The surface this antibody covers on its target, a bacterial DUF1257 domain-containing protein, is built mostly from strands, with part of a helix and a few loop residues alongside. One portion offers hydrophobic side chains and exposed backbone, and the light chain sits there. Another presents a lysine and an arginine to acidic residues of the heavy chain.

Target sequence: MSHIVRARVAVAYTDLELLKQALSGLGNVYQNEKLYRIGFGLTSERYELVLIDARNTENRLGFNLENGVYNMFVEDYGSSGVWTRDVSGKIADRYLAHHYAKQLKAENYNVSIVSQGDGTLEVIAEEVVW

Starting antibody variable domains: VH: QVQLQESGPGLVKPSETLSLTCTVSGFSVTDYDLHWVRQAPGKGLEWLGVIESDGDTTYNTPFTSRLTISVDTSKNQFSLKLSSVTAADTAVYYCARADYRLSEHWGQGTLVTVSS VL: EIVLTQSPDFQSVTPKEKVTITCRASQSIYENLHWYQQKPDQSPKLLIKHASELESGIPSRFSGSGSGTDFTLTINSLEAEDAATYYCQQDYTTPVTFGQGTKLEIK

Here is the predicted structure of the unmutated complex.
Amino acid sequence: MSHIVRARVAVAYTDLELLKQALSGLGNVYQNEKLYRIGFGLTSERYELVLIDARNTENRLGFNLENGVYNMFVEDYGSSGVWTRDVSGKIADRYLAHHYAKQLKAENYNVSIVSQGDGTLEVIAEEVVW
Amino acid sequence: QVQLQESGPGLVKPSETLSLTCTVSGFSVTDYDLHWVRQAPGKGLEWLGVIESDGDTTYNTPFTSRLTISVDTSKNQFSLKLSSVTAADTAVYYCARADYRLSEHWGQGTLVTVSS
Amino acid sequence: EIVLTQSPDFQSVTPKEKVTITCRASQSIYENLHWYQQKPDQSPKLLIKHASELESGIPSRFSGSGSGTDFTLTINSLEAEDAATYYCQQDYTTPVTFGQGTKLEIK
Repeated sequence: MSHIVRARVAVAYTDLELLKQALSGLGNVYQNEKLYRIGFGLTSERYELVLIDARNTENRLGFNLENGVYNMFVEDYGSSGVWTRDVSGKIADRYLAHHYAKQLKAENYNVSIVSQGDGTLEVIAEEVVW
Repeated sequence: QVQLQESGPGLVKPSETLSLTCTVSGFSVTDYDLHWVRQAPGKGLEWLGVIESDGDTTYNTPFTSRLTISVDTSKNQFSLKLSSVTAADTAVYYCARADYRLSEHWGQGTLVTVSS
Repeated sequence: EIVLTQSPDFQSVTPKEKVTITCRASQSIYENLHWYQQKPDQSPKLLIKHASELESGIPSRFSGSGSGTDFTLTINSLEAEDAATYYCQQDYTTPVTFGQGTKLEIK
């Protein structure tokens, strides 16, 4: 039986702009949107920010702000669970990449972020020498 | 073949209720998000609202007190009712089917004039 | 509510020239920006979805670009049948909103 659950994530998503950057390119992003329960259809609840798989709109994950943290909500049942686990890991890595890039820019590096085509990112930084 | 067709009275008196029906073919009204959009003569497009495949409705802010969108699954139709109309509600009304939120199929539109 | 502002409101263009229409969102809408063409006395027709994806059956002279807040519709070699009003539309959040429209005329 499918169920929307609060995901356990390795990263505390506290910066909305970094979270938005992490989501960009992984699917279609919507505000105030429903999730999907395998076998039951759309949820009655809406989530503040929702990522929807462009290839299968039943694959969704959502975020709500609670106490300064964007908590992730997911369907982890069946084939949606496979997509959810894969994309959750990518979101965390992408969030950290953008966080690291932002920190390096503040430390006077020339920074570029390169998409690897599979949803992962590489951060390339070159110290600005004089 | 996907088709949508608006129907209803072309003339409505002020303060009365505007009622339109969209008859569809090539798909079931329960499988898609269904939208109403209008366009006053010489003006731009104005989104009115949506009824989602689960029956949930969302209306544009100015219309929340006057607008009802509903489906009739037995007739494969969906409808719009707009109460307390004024001349400002004169427009061409379009129904549209969305694959999710994106309106890819539109009806021809029907002009509704609000006049005494 | 997300406001979409198109530019220009009106443009008169010589056939075969390149046409650029812009749409600016009042906040980031990612790639949730779509372009419609509307000819006189016709319903809107979807041209571009998700900022840059050409809808099936639309001529390749049409293209779209942008993300976030700034979006562009381009017609690379204007044809006479392209005289129409063009609308951008966002579906990032409800209410769904349209730009005010850009009317293209042929010189």

Residues are numbered sequentially along each chain, not by an antibody scheme. Each trial mutates the baseline, meaning the best design so far, and is compared with it. All structures and binding effects here come from computation, not experiment.

## Trial 1: Light-chain Tyr92

With glutamine in place of light-chain Tyr92, the antibody is predicted to bind much more weakly. The tyrosine, in CDR-L3, lies against target Val29, Tyr30, Gln31 and Leu49, and its backbone hydrogen-bonds to that of Gln31. The variant cannot be placed reliably on the target, so its contacts are unknown, but a flexible polar amide probably makes a poor substitute for a ring on this largely hydrophobic patch.

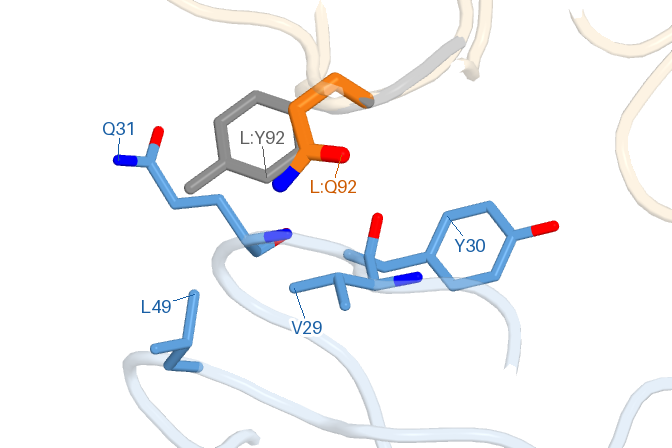
Glutamine (orange) in place of light-chain Tyr92 (gray), laid onto the baseline pose, with target Val29, Tyr30, Gln31 and Leu49 in blue. Dashes in these pictures mark polar contacts in a single prediction; the text counts only contacts that most of the models share.

## Trial 2: Heavy-chain Asp54 and light-chain Asn32

Tyrosines in place of both heavy-chain Asp54 and light-chain Asn32 are expected to reduce affinity sharply. In the baseline, the aspartate forms a salt bridge with target Lys34, and the asparagine hydrogen-bonds to the backbone of target Val29. No dependable complex emerges for the variant. Bulky rings could disrupt either polar contact, and this trial cannot divide the blame.

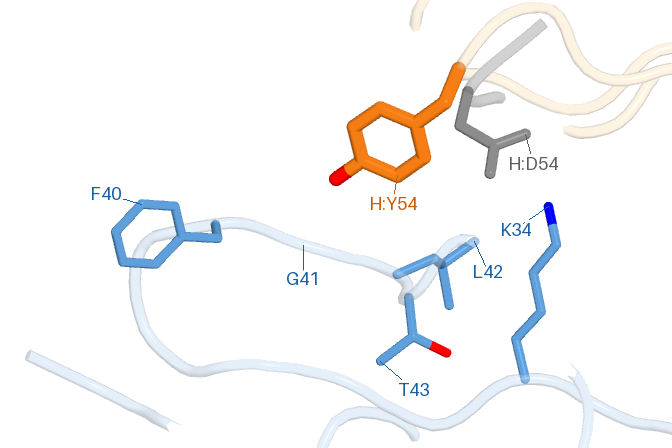
Tyrosine in place of heavy-chain Asp54, laid onto the baseline pose near target Lys34, Phe40 and Leu42.

## Trial 3: Light-chain Tyr92

Asparagine in place of light-chain Tyr92 is predicted to be strongly deleterious. As with glutamine, the model finds no convincing way to seat the antibody. Asparagine is shorter still and just as polar, which supports the idea that the patch around target Val29 and Leu49 needs a broad nonpolar partner.

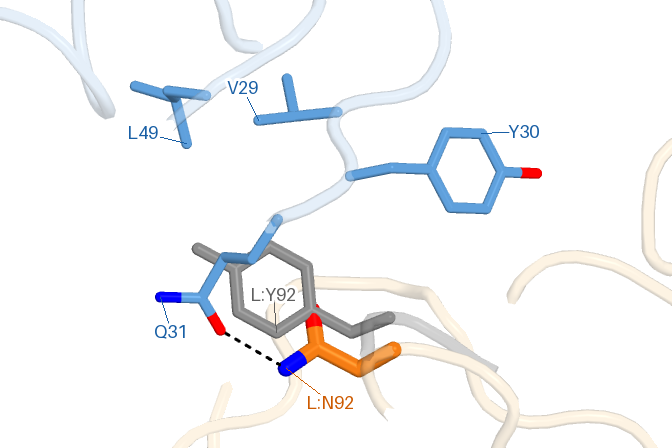
Asparagine in place of light-chain Tyr92, beside target Val29, Tyr30, Gln31 and Leu49.

## Trial 4: Heavy-chain Tyr100

Arginine in place of heavy-chain Tyr100 is expected to enhance affinity, and the mutation joins the baseline. The tyrosine, in CDR-H3, rests against target Tyr30, Glu33 and Ile52 and hydrogen-bonds to Glu33. The arginine only grazes target Tyr30 and Thr57. With less contact than before, the modelled interface does not explain the gain.

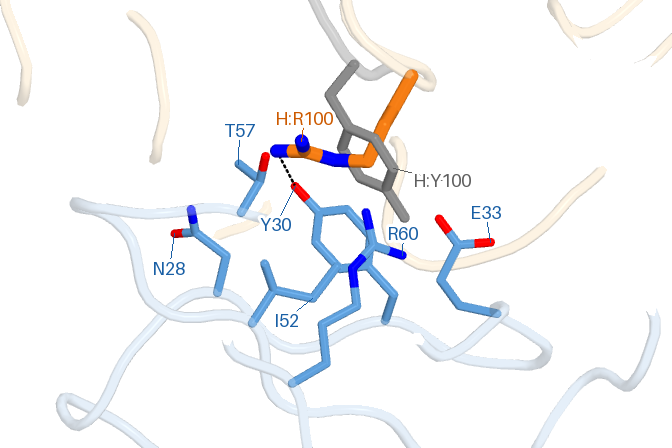
Arginine in place of heavy-chain Tyr100, with target Tyr30, Glu33, Ile52, Thr57 and Arg60.

## Trial 5: Light-chain Asp91

Valine in place of light-chain Asp91 is predicted to be neutral, so the aspartate stays. Either side chain merely brushes target Tyr30, which may be why trading a charge for a hydrocarbon matters so little. Nearby, light-chain Tyr30 gains a hydrogen bond to the backbone of target Lys20, and light-chain Asn32 settles against target Tyr30, with no net benefit.

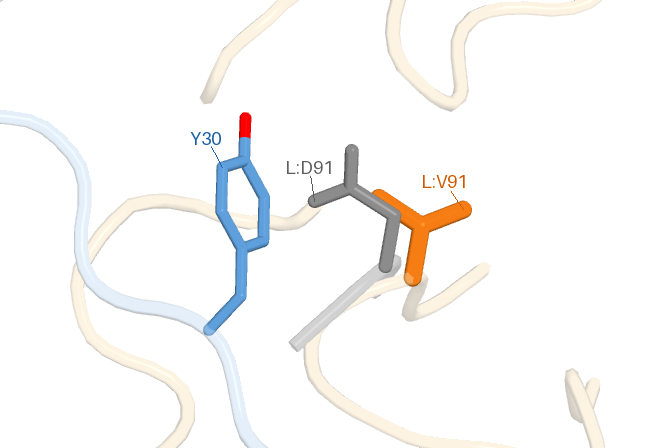
Valine in place of light-chain Asp91, next to target Tyr30.

## Trial 6: Light-chain Asn32

Aspartate in place of light-chain Asn32 makes the antibody far less likely to bind, by the model. The asparagine hydrogen-bonds to the backbone of target Val29, while the variant's position on the target is too uncertain to read. Aspartate has almost the same shape, but it is charged and lacks the amide's donor hydrogens. A plausible explanation is that the target backbone needs a compact, neutral donor here, which would also fit the earlier double mutant with tyrosine at this position.

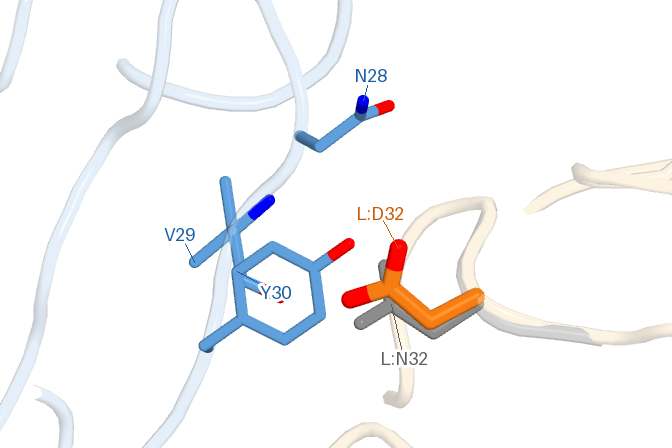
Aspartate in place of light-chain Asn32, laid onto the baseline pose beside target Asn28, Val29 and Tyr30.

## Trial 7: Heavy-chain Asp56

With glutamate in place of heavy-chain Asp56, predicted affinity is about the same, and the baseline is unchanged. Both acids form salt bridges with target Lys34 and Arg46. Those long, flexible partners can presumably accommodate an extra methylene as long as the negative charge remains.

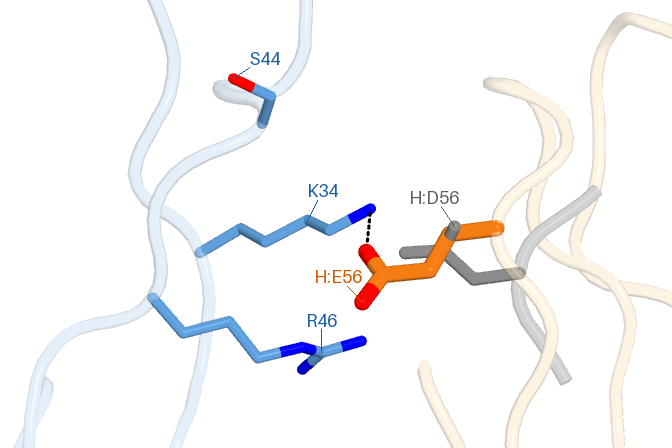
Glutamate in place of heavy-chain Asp56, with target Lys34, Ser44 and Arg46.

## Trial 8: Light-chain Glu31

Tyrosine in place of light-chain Glu31 is expected to leave affinity essentially unchanged and is not carried forward. The glutamate makes glancing contact with target Ser24, and the tyrosine skims both Ser24 and Gly25 of that target loop. The position seems too peripheral for a ring to bury much surface.

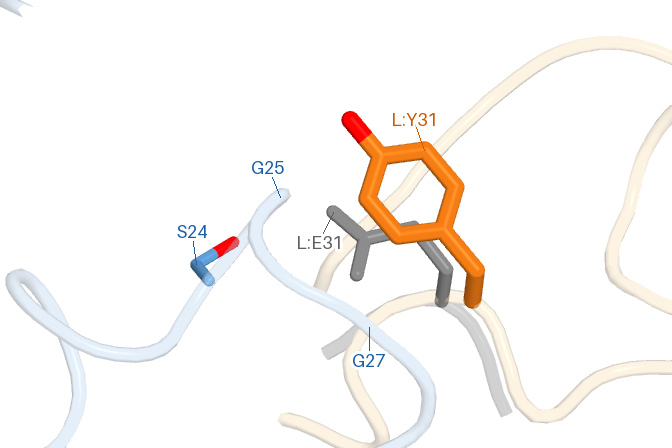
Tyrosine in place of light-chain Glu31, near target Ser24, Gly25 and Gly27.

## Trial 9: Light-chain Tyr92 and Thr93

With phenylalanine in place of light-chain Tyr92 and serine in place of light-chain Thr93, the antibody is predicted to bind more tightly. Both mutations enter the baseline. Phenylalanine covers the same target residues as tyrosine and keeps the backbone hydrogen bond with target Gln31. Serine, like threonine, touches that glutamine and hydrogen-bonds to it.

The unchanged contacts do not account for the gain, and neither mutation can be credited alone. Set beside the glutamine and asparagine variants, though, the result suggests that light-chain position 92 needs its ring and can spare the hydroxyl.

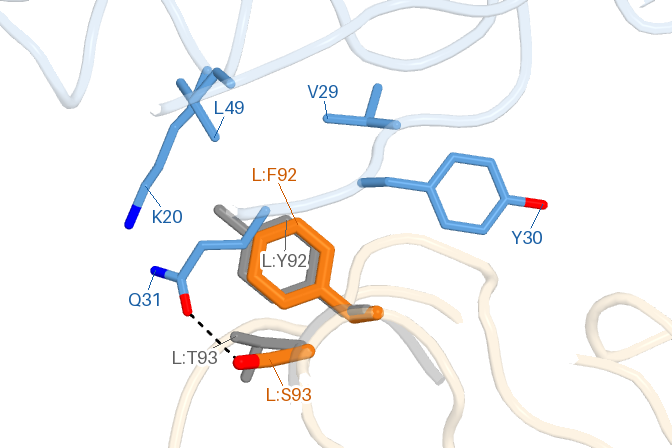
Phenylalanine and serine in place of light-chain Tyr92 and Thr93, with target Lys20, Val29, Tyr30, Gln31 and Leu49.

## Trial 10: Heavy-chain Asp54 and Arg100

Asparagine in place of heavy-chain Asp54, together with glutamine in place of heavy-chain Arg100, is predicted to be deleterious, and neither is kept. The salt bridge from the aspartate to target Lys34 becomes a hydrogen bond. In this baseline the arginine leans on target Thr57, close to the similarly charged target Arg60, whereas glutamine only just reaches target Tyr30 and Arg60. Heavy-chain Arg101 gains contact with target Tyr30. Losing the salt bridge or the threonine contact may outweigh any relief from repulsion, but the effects cannot be separated.

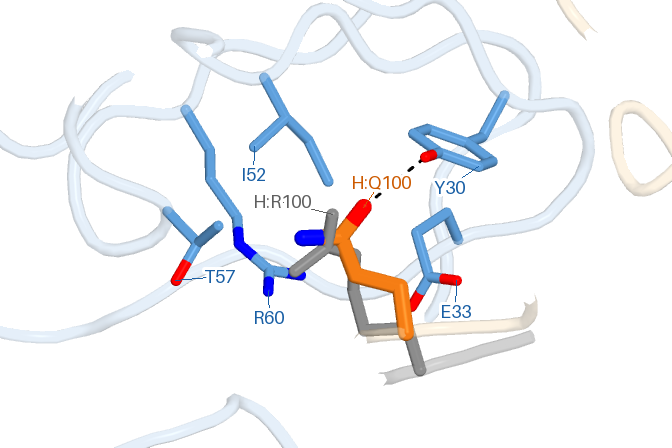
Glutamine in place of heavy-chain Arg100, with target Tyr30, Thr57 and Arg60.

## Trial 11: Heavy-chain Asp56

Arginine in place of heavy-chain Asp56 is expected to reduce affinity greatly. The aspartate lies against target Lys34 and pairs with the charges of both that lysine and target Arg46. The variant yields no trustworthy structure of the complex, but a positive charge facing these residues would likely be repelled. Since glutamate is tolerated, charge appears to matter more here than exact length.

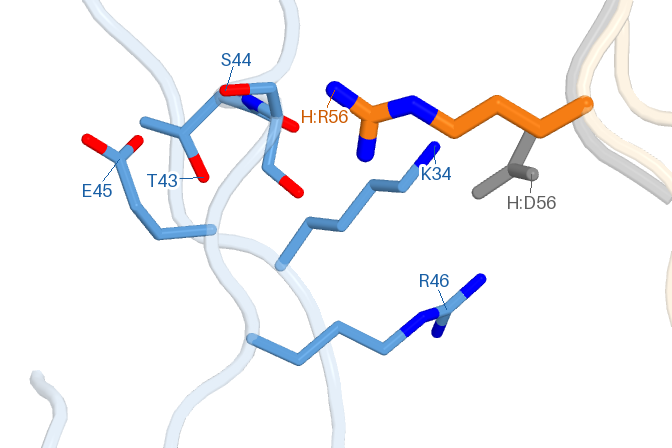
Arginine in place of heavy-chain Asp56, laid onto the baseline pose near target Lys34, Glu45 and Arg46.

## Trial 12: Light-chain Ser93

Given tyrosine in place of light-chain Ser93, the antibody is predicted to bind more weakly, so serine remains. The ring still contacts target Gln31, but the hydrogen bond to it disappears. Elsewhere, light-chain Tyr30 loses its packing with target Ser24, while heavy-chain Arg101 picks up target Tyr30. Serine and threonine both hold a hydroxyl close to the backbone, and tyrosine probably carries its own too far out to do the same job.

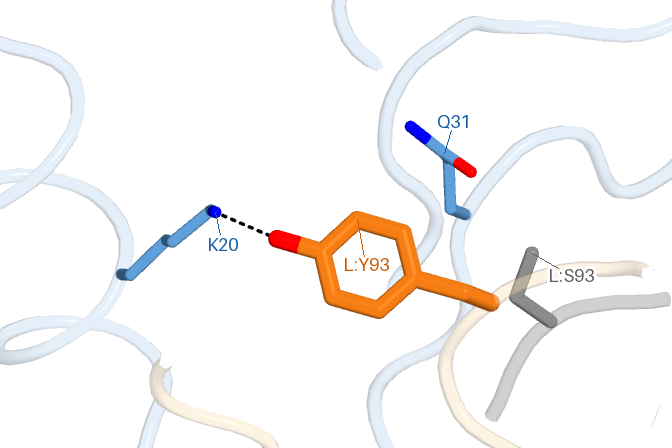
Tyrosine in place of light-chain Ser93, with target Lys20 and Gln31.

## Trial 13: Light-chain Tyr30

Valine in place of light-chain Tyr30 is predicted to be strongly beneficial, and this variant becomes the baseline. Valine nestles against target Lys20, Ser24 and Val29, just as the tyrosine does. What changes is the neighborhood: the backbone of light-chain Ser28 now hydrogen-bonds to target Lys20, and light-chain Phe92 also reaches that lysine. The smaller side chain may let the light-chain loops fit more closely around it.

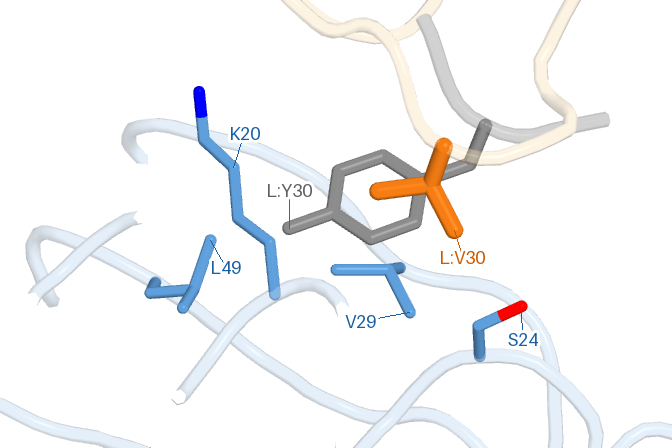
Valine in place of light-chain Tyr30, with target Lys20, Ser24, Val29 and Leu49.

## Trial 14: Heavy-chain Glu52

Glutamine in place of heavy-chain Glu52 leaves the antibody about as likely to bind, by the model, and the glutamate is retained. The acid forms salt bridges with target Lys34 and Arg46 but also sits near the negative target Glu33. Glutamine makes a hydrogen bond to target Arg46 instead, while heavy-chain Asp54 and Asp56 gain packing with target Leu42 and Lys34, respectively. Reduced repulsion and added packing may offset the lost salt bridges.

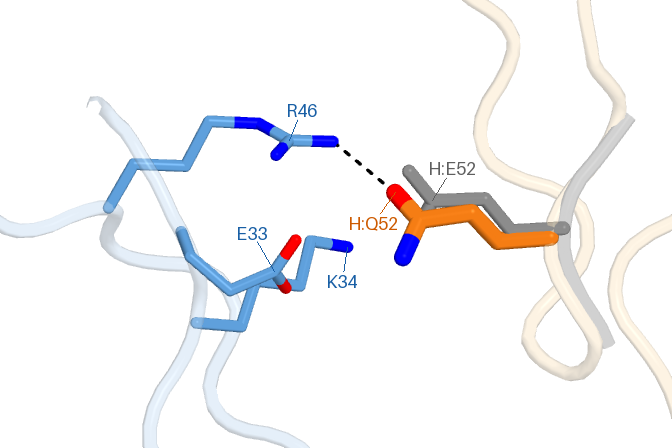
Glutamine in place of heavy-chain Glu52, with target Glu33, Lys34 and Arg46.

## What this target wants

The best design is the one from trial 13, predicted to bind much more tightly than the start. It has arginine in place of heavy-chain Tyr100, and valine, phenylalanine and serine in place of light-chain Tyr30, Tyr92 and Thr93.

Its sequence: VH: QVQLQESGPGLVKPSETLSLTCTVSGFSVTDYDLHWVRQAPGKGLEWLGVIESDGDTTYNTPFTSRLTISVDTSKNQFSLKLSSVTAADTAVYYCARADRRLSEHWGQGTLVTVSS VL: EIVLTQSPDFQSVTPKEKVTITCRASQSIVENLHWYQQKPDQSPKLLIKHASELESGIPSRFSGSGSGTDFTLTINSLEAEDAATYYCQQDFSTPVTFGQGTKLEIK

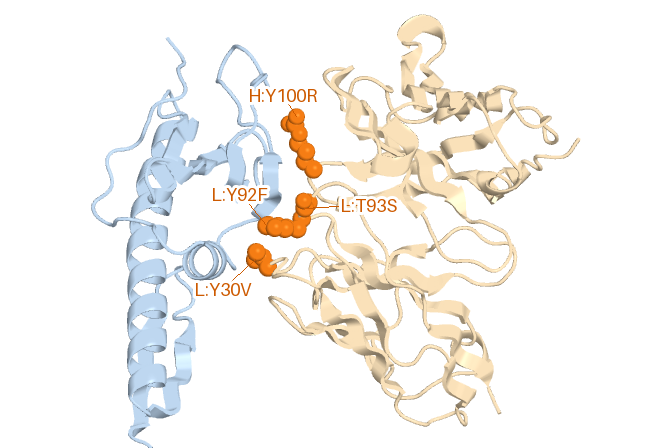
The whole final complex, with the target in pale blue, the antibody in pale orange and the side chains that differ from the start as orange spheres.

On the light chain, the predictions favor an aromatic ring at position 92 over target Val29, Tyr30 and Leu49, and a compact hydrophobic residue at position 30 beside target Lys20. They also favor asparagine at light-chain position 32 for the target backbone, and a small hydroxyl side chain at light-chain position 93 for target Gln31. Light-chain positions 31 and 91 tolerate the substitutions tried.

On the heavy chain, the predictions favor acids facing target Lys34 and Arg46. The case is clearest at heavy-chain position 56 and less certain at 54, which changes only in double mutants, while 52 also accepts glutamine. Arginine is preferred to tyrosine at heavy-chain position 100, for reasons the contacts leave open.

The changes to avoid, by the model, are a polar amide at light-chain position 92, a negative charge at light-chain 32, a bulky ring at light-chain 93 and a positive charge at heavy-chain 56.